Improving an antibody Fv against an acetyltransferase

The target is an acetyltransferase, or one domain of it: MSKYNDLIDDATKLNEKELMEYYGYSGIFGRFQIRMKYINSWTLHRLAFSSPHSGFAIKMQRARGVEIGKNCHFNPYAFIDLIYPKLVHIEDNVTLGSFSMIFAHSNPTANLFLKNGEYPRKVGDVTIKSGAVINPGCIITSGVTIGKNSIVSPGSVVTQDVPDHCVVVGNPARVVKKIE

The starting design, with VH and VL each numbered sequentially: VH: EVQLQESGPSLVKPSQTLSLTCSVTGDSAETFYRSWIRKFPGNKLEYMGYIGGWIDDDYHPSLKSRISITRDTSKNQYYLQLNSVTTEDTATYYCARIPLRYWGQGTSVTVSS VL: DIVLTQSPATLSVTPGDSVSLSCRASQSIMNNIHWYQQKSHESPRLLIKYAFRKLSGIPSRFSGSGSGTDFTLSINSVETEDFGMYFCQQKLRLLETFGGGTKLEIK

A model of the two together, with the target as the first chain:
């Protein structure tokens, strides 16, 4: 306990190191470069998030690195991971509902104890396969695949892969129906 | 269904340029990150690099001076160009989409005189 | 860069044996390890993503474990169709790296 502040001191250096390693940057210049990457991603996301026009929102998300197929529809206020947009893969004919959230990572950003223990930063790409529908208010967590033509019902929290041609509901989301 | 198919010469002479084509069906080559991976005769895999559409591309540091990945949306294809090849570039070459769930069948390329 | 070391290089077993394949990273990569199977003249097949998440259609005898630097692919009761090459891959960096592979062969 004599080093309580050292044990729970901010995880800023570790968080910066993790991001610099992701981009291959180093040194004081690397710290500046990761901040510029974040600001650019945030700025483009802000433009996409607030857009009433789906096509413009999709252009802005593609510009920051989200992979988006053809013939998709993004409703206003869709959120996609700010740090790892390149780990989010949206195939053709996908609909994103308003206030849906897609995360490709987890990190106890303010807590060095957890980060040095059982809860380090984790990244996991998200794939939303062709024709899937993400209804309003859904949370899609890191590392999951949403199967072809599946429906994520409003307000669902998806923590596991969703099979093709299924309807899922709840927190955590569970399959409640197969689509024939 | 997404399908990727490699094509190109099976034999290339040292110091020449290796040019390979990846033909894409069930998907648009205009979108998604597109990559090339190779497997050497000792079964060692090397991720060569990717093209990310209009924003960024990146390549393996050892290949940066002689590799180029490009795409042609009108033909739904993307390409690998590897300049100044040596016998150490003999490998099976695969095209792939990120995430690496979609791989081509691979094409064998031998570099010899 | 992040180096993945697979061991053993070759593993000779009889069908029905249970085996474990090791992949060790030169630095912590969290859970960012992916396991591939490659049979002769085929493209690699993804078996397990993110250390333990088995893909749809992968037999129940396959499982993955580990975090940080040490990772294991386990095959419970090897079948004749399981022989081939097994690779681990990290995707923590944008430019990914692969392990050197383990050949699983019939004894």
């Amino acid at each position: 306990m004599s080093k309580y502040n050292d044990l729970i001191d901010d995880a800023t250096k570790l968080n910066e190191k993790e991001l610099m390693e992701y981009y291959g940057y180093s040194g004081i210049f690397g710290r500046f470069q990761i901040r510029m990457k974040y600001i650019n991603s945030w700025t483009l996301h802000r433009l996409a998030f607030s857009s009433p026009h789906s096509g413009f929102a999709i252009k802005m998300q593609r510009a920051r690195g989200v992979e988006i197929g053809k013939n998709c529809h993004f409703n206003p206020y869709a959120f996609i991971d700010l740090i790892y947009p390149k780990l989010v893969h949206i195939e053709d004919n996908v609909t994103l509902g308003s206030f849906s959230m897609i995360f490709a990572h987890s990190n106890p950003t303010a807590n060095l104890f957890l980060k040095n223990g059982e809860y380090p930063r984790k990244v996991g790409d998200v794939t939303i396969k062709s024709g899937a529908v993400i209804n309003p208010g859904c949370i899609i967590t890191s590392g999951v695949t949403i199967g072809k033509n599946s429906i994520v019902s409003p307000g669902s929290v998806v923590t596991q892969d969703v099979p093709d041609h299924c309807v899922v509901v709840g927190n955590p989301a569970r399959v409640v129906k197969k689509i024939e | 269904e997404v399908q990727l198919q490699e094509s190109g010469p099976s034999l290339v002479k040292p110091s020449q340029t290796l040019s390979l084509t990846c033909s894409v069906t069930g998907d648009s080559a205009e979108t998604f990150y597109r990559s090339w991976i190779r497997k050497f005769p000792g079964n060692k895999l090397e991720y060569m690099g990717y093209i990310g559409g209009w924003i960024d591309d990146d390549y393996h540091p050892s290949l940066k001076s002689r590799i180029s990945i490009t795409r042609d949306t009108s033909k739904n294809q993307y390409y690998l160009q590897l300049n100044s090849v040596t016998t150490e570039d003999t490998a099976t070459y695969y095209c792939a989409r990120i995430p690496l769930r979609y791989w081509g069948q691979g094409t064998s390329v031998t570099v010899s005189s | 860069d992040i180096v993945l070391t697979q061991s053993p290089a070759t593993l000779s077993v009889t069908p029905g044996d249970s085996v474990s394949l090791s992949c060790r990273a030169s630095q912590s990569i969290m859970n960012n390890i992916h396991w591939y199977q490659q049979k002769s003249h085929e493209s690699p097949r993804l078996l397990i993503k993110y250390a333990f998440r088995k893909l749809s259609g992968i037999p129940s005898r396959f499982s993955g474990s580990g975090s940080g630097t040490d990772f294991t692919l386990s095959i419970n009761s090897v079948e004749t169709e399981d022989f081939g090459m097994y690779f681990c891959q990290q995707k923590l960096r944008l430019l990914e790296t692969f392990g050197g592979g383990t050949k699983l062969e019939i004894k």

However plausible they look, all structures and binding effects here are predictions, not measurements.

What happens if VH changes F to V at position 32, and VL changes R to K at position 53 and L to R at position 92?

Result: Predicted binding is reduced, and the candidate has no reliable pose. VH F32, in CDR-H1, had rested against target E67, G69, I90 and E91, a patch that valine may be too small to cover. VL R53 had hydrogen-bonded to the backbone of target S142 and G143, while VL L92 only grazed target Y22. The starting design stays.

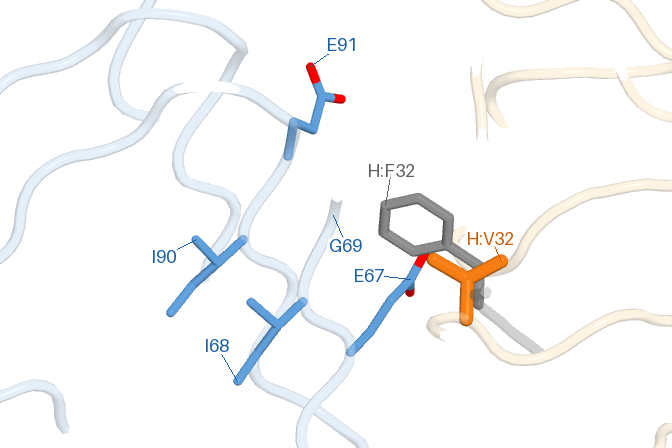
VH F to V at position 32 near target E67, I90 and E91, with the old side chain gray, the new one orange and target residues blue. Only one of the repeated predictions is pictured each time, with dashes for its possible hydrogen bonds; the text counts only contacts that most of the models share.

How does the starting design respond to F to L at position 32 in VH, with N to I at position 31 and R to G at position 53 in VL?

Result: The modelled interaction gets much weaker, with no dependable placement. Leucine is hydrophobic but lacks the flat face of VH F32. Glycine cannot make the side-chain hydrogen bonds of VL R53, and VL N31 had lain against target K122. Any of these swaps could be responsible, and none is kept.

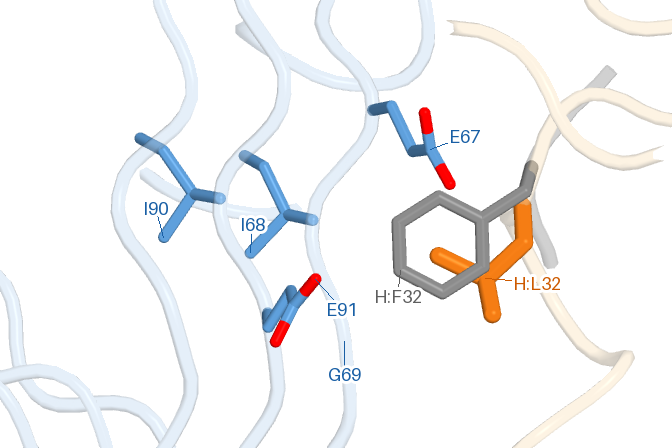
VH F to L at position 32, with target E67, G69, I90 and E91.

What follows from D to G at position 56 and Y to V at position 102 in VH, plus L to V at position 94 in VL?

Result: This candidate is predicted to destabilize the complex, and its pose is uncertain. Target K86 had formed a salt bridge with VH D56 and, along with target Y22, touched VL L94. Removing the charge and shortening the leucine may leave that lysine poorly partnered. VH Y102 had made only marginal contact. The starting design stands.

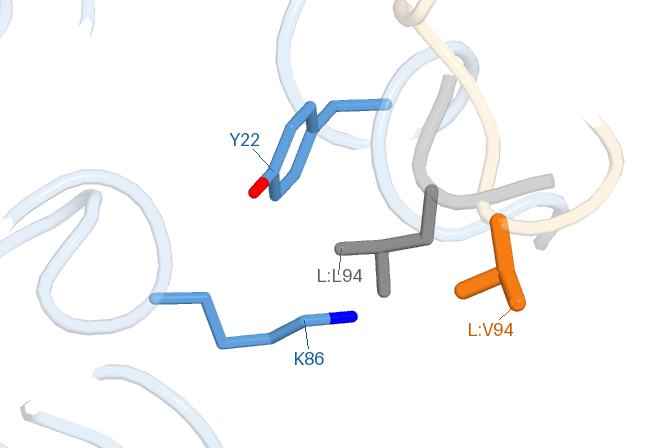
VL L to V at position 94, with target Y22 and K86.

What if VH takes F to L at position 32, Y to L at position 33 and D to S at position 56?

Result: Predicted binding is greatly reduced, and the model cannot settle on a pose. VH Y33 had lain against target E67 and K86 and hydrogen-bonded to the backbone of target G65, which a leucine side chain cannot do. The VH F32 ring and the VH D56 charge also disappear, so the cause may be shared. These swaps are dropped.

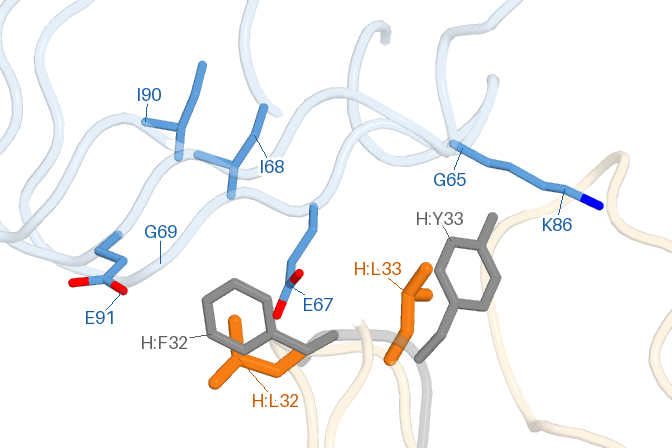
VH F to L at position 32 and Y to L at position 33, with target G65, E67, K86, I90 and E91.

How does a candidate fare with F to K at position 32 and D to Q at position 56 in VH, and N to F at position 32 in VL?

Result: It is predicted to diminish binding sharply, and no trustworthy pose emerges. Lysine might seem suited to target E67 and E91, but the VH F32 ring probably supplies packing that a charge cannot replace. Glutamine cannot form the salt bridge to target K86, and VL N32 had only brushed target V123. The starting design remains.

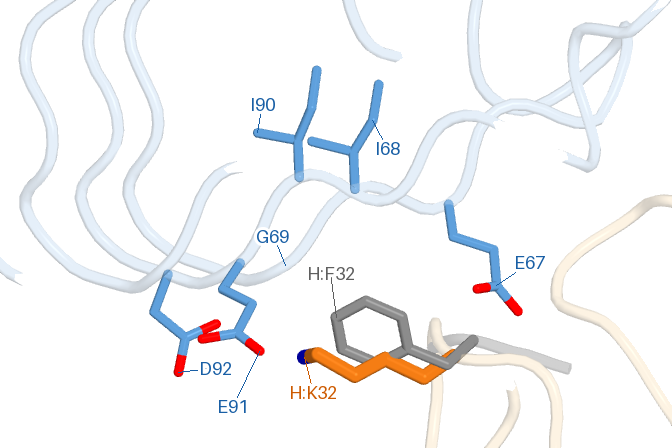
VH F to K at position 32, laid onto the earlier design's pose, with target E67, I90, E91 and D92.

What do I to L at position 55 and I to N at position 98, both in VH, do?

Result: Predicted binding is improved. In CDR-H3, VH I98 had hardly reached target E67 and H89, whereas asparagine sits against E67 and hydrogen-bonds to it. An amide plausibly suits this acidic neighbor better than a hydrocarbon does. VH L55 gives up the isoleucine's contact with target A63 and R64, and VH D27 no longer sits close to the like charge of target D92. Neither swap is tested alone, and both enter the best design so far.

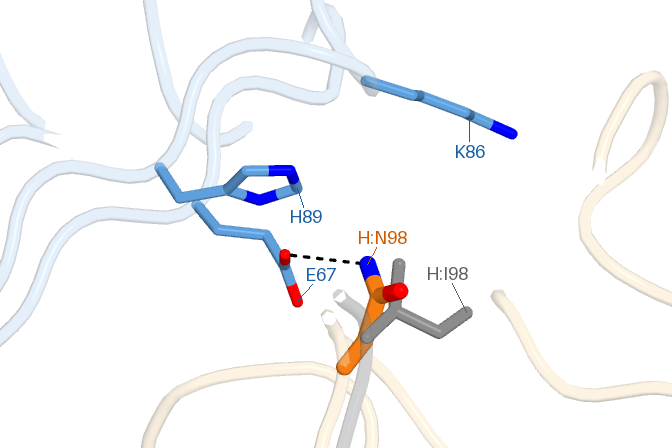
VH I to N at position 98, with target E67, K86 and H89.

What comes of adding D to K at position 27 and E to D at position 30 in VH, and N to Y at position 31 in VL?

Result: The modelled interaction becomes far weaker, and the pose is unreliable. VH E30 had a salt bridge with target K70, which the shorter aspartate may not reach. VL N31 had touched target K122 and hydrogen-bonded to the backbone of target V123, where tyrosine may be too bulky. VH D27 was peripheral. The best design so far is unchanged.

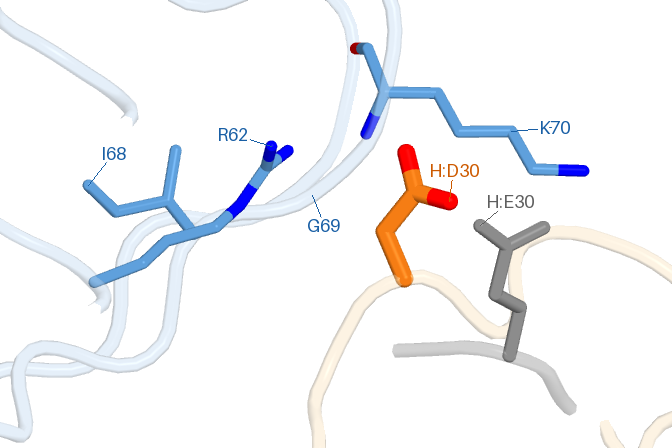
VH E to D at position 30, with target R62, G69 and K70.

What is the effect of F to E at position 32 in VH with Q to P at position 27 in VL?

Result: The pair is predicted to destabilize the complex severely, leaving no clear pose. VH F32 had nestled against target E67, H89 and E91, so glutamate would put a negative charge near two others. That is the likelier cause, since VL Q27 scarcely touched target E21, though proline could also distort its loop. Neither swap is kept.

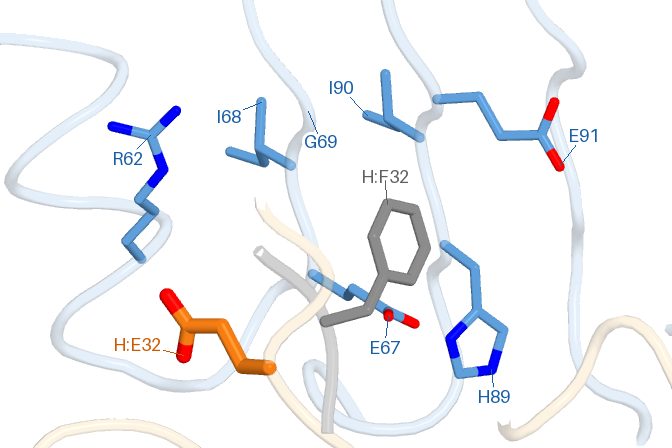
VH F to E at position 32, with target E67, H89 and E91.

What happens with T to Y at position 31 and D to L at position 58 in VH, and E to K at position 96 in VL?

Result: These swaps are predicted to boost binding. VH T31 had touched target G69 and K70, and the larger tyrosine extends that contact to target R62. Aromatic rings can lie well along arginine and lysine side chains. The other two positions have no steady target contact before or after, although they could act indirectly. VH Y50 gains a hydrogen bond to target K86, while VH E30 loses its salt bridge with K70, suggesting that this bridge is dispensable. All three swaps are carried forward.

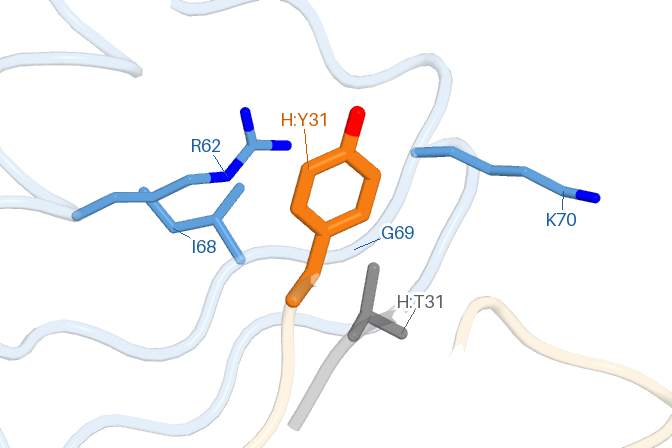
VH T to Y at position 31, with target R62, G69 and K70.

How do F to R at position 32 and D to A at position 56, both in VH, affect this design?

Result: Predicted binding is much reduced. Arginine still touches target E67 and E91 and hydrogen-bonds to the backbone of target I90, but loses the ring's packing against target I68, G69 and I90. Alanine gives up the salt bridge to target K86. The polar gain apparently cannot offset these losses, and the candidate is set aside.

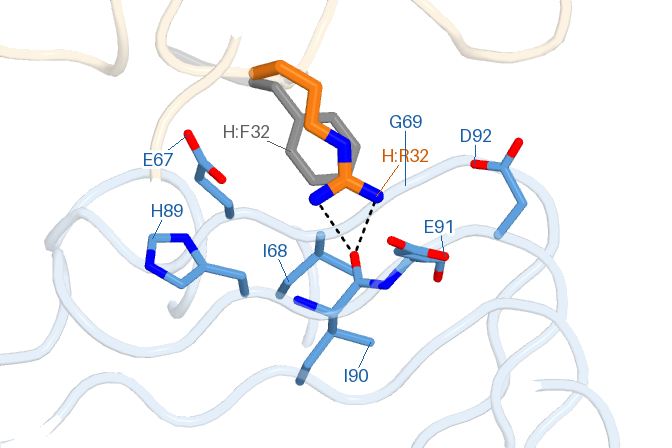
VH F to R at position 32, with target E67, I68, G69, I90 and E91.

What if VH instead changes Y to T at position 33, D to Q at position 56 and Y to Q at position 102?

Result: The modelled interaction gets weaker. VH T33 keeps its main-chain hydrogen bond to target E67 and adds one from its side chain, but loses the tyrosine's packing on E67 and K86. VH Q56 touches target K86 without a salt bridge, and VH Q102 loses the hydrogen bond its tyrosine had come to make with target E91. Weaker engagement of K86 and E91 may explain the decline. None of these swaps stays.

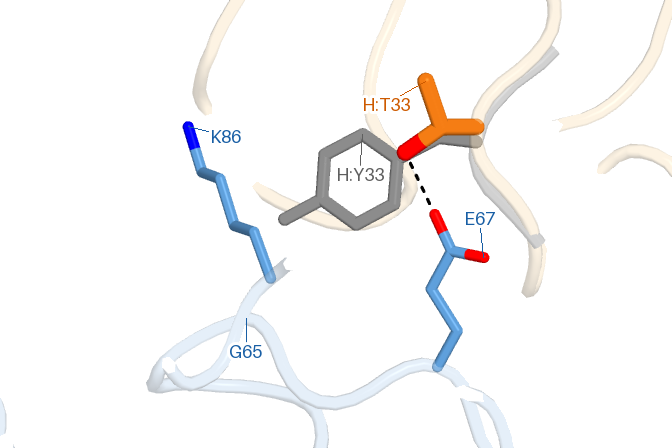
VH Y to T at position 33, with target G65, E67 and K86.

What do Y to Q at position 31, Y to N at position 33 and N to R at position 98 in VH produce?

Result: A large reduction in predicted binding follows. VH Q31 only skims target R62, G69 and K70, where the ring had rested. VH N33 adds a hydrogen bond to target E67 but no longer reaches K86. VH N98 only grazes the target by now, and arginine does likewise. Lost packing is a plausible cause, and the best design so far holds.

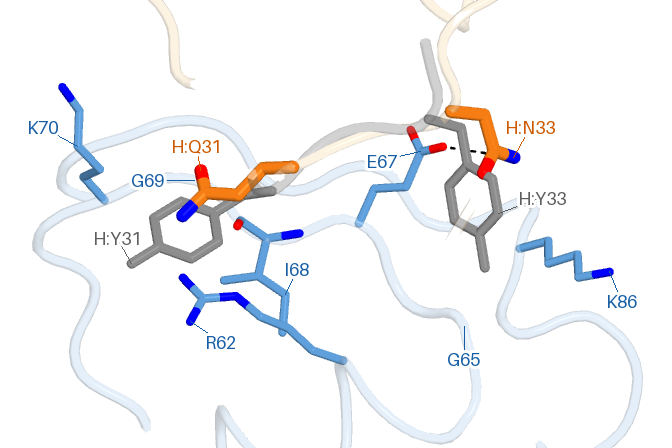
VH Y to Q at position 31 and Y to N at position 33, with target R62, E67, G69, K70 and K86.

How does a candidate do with Y to Q at position 33 and W to N at position 54 in VH, and L to E at position 94 in VL?

Result: The combination is predicted to stabilize the complex. VH Q33 keeps its packing and main-chain bond with target E67 and hydrogen-bonds to the backbone of target K86, a reach that the shorter threonine and asparagine did not show. VH N54 bonds to the backbone of target A63, where tryptophan had no steady contact. VL E94 retains the leucine's contacts with target Y22 and Y23 and adds a salt bridge to K86. The main chains of VH F32 and G53 also gain bonds to E67. The credit cannot be divided, and all three swaps join the best design so far.

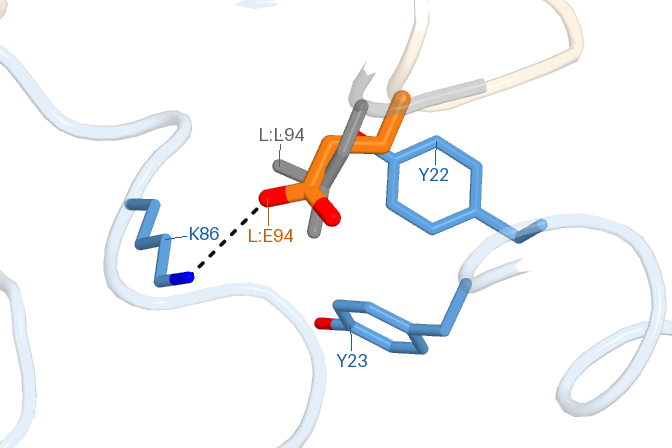
VL L to E at position 94, with target Y22, Y23 and K86.

What results from R to S at position 34 and G to L at position 53 in VH, with L to Y at position 92 in VL?

Result: Predicted binding is reduced. VH L53 touches target R62 and G65, but the glycine's main-chain bond to target E67 disappears, as does that of VH F32, perhaps because the added bulk shifts the loops. VL Y92 gains a hydrogen bond to target E21, while neighboring VL R93 loses its salt bridge and hydrogen bond there. VH position 34 makes no steady contact either way. These swaps are dropped.

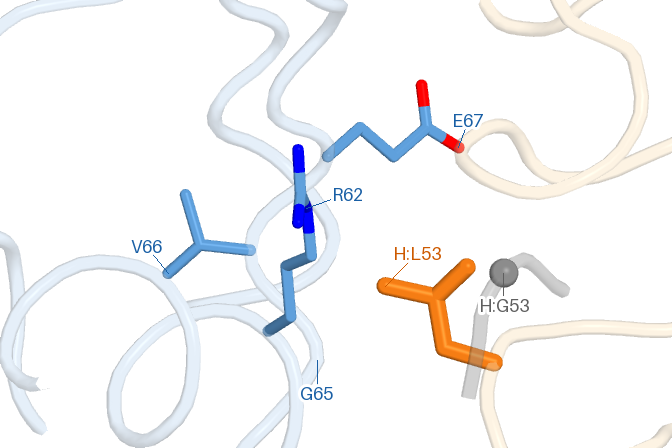
VH G to L at position 53, with target R62, G65 and E67.

The best design overall is the one that gained VH Q33, VH N54 and VL E94: VH: EVQLQESGPSLVKPSQTLSLTCSVTGDSAEYFQRSWIRKFPGNKLEYMGYIGGNLDDLYHPSLKSRISITRDTSKNQYYLQLNSVTTEDTATYYCARNPLRYWGQGTSVTVSS VL: DIVLTQSPATLSVTPGDSVSLSCRASQSIMNNIHWYQQKSHESPRLLIKYAFRKLSGIPSRFSGSGSGTDFTLSINSVETEDFGMYFCQQKLRELKTFGGGTKLEIK

It also carries VH Y31, L55, L58 and N98, and VL K96. Its predicted binding is far better than the starting design's, and its interface is modelled with confidence.

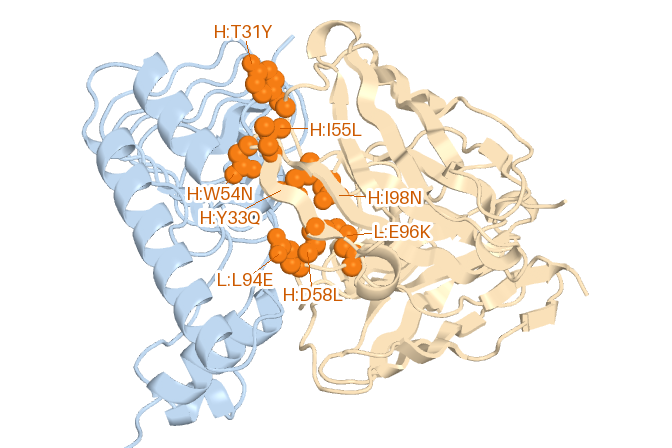
The final complex, with the target pale blue, the binder pale orange and side chains that differ from the start as orange spheres.

The predictions favor two aromatic rings in CDR-H1: VH Y31 along target R62, I68, G69 and K70, and VH F32 against target E67, G69, I90 and E91. They favor a polar side chain with enough reach at VH 33, an amide at VH 54, and glycine at VH 53, whose main chain joins those of VH 32 and 33 in bonding to target E67. Target K86 is best met by acids at VH 56 and VL 94. Elsewhere, basic VH R97 and VL K49, K91 and R93 pair with target E91, D161, D125 and E21 respectively, while VH Y102 bonds to E91 and VL Y50 and R53 engage the surface around target G143.

The predictions argue against aliphatic or charged replacements for VH F32, removing the charge at VH 56, short side chains at VH 33 and bulk at VH 53. Because the swaps always came in groups, these preferences are inferences, best supported at VH 32 and 56, where every candidate with a replacement fared worse.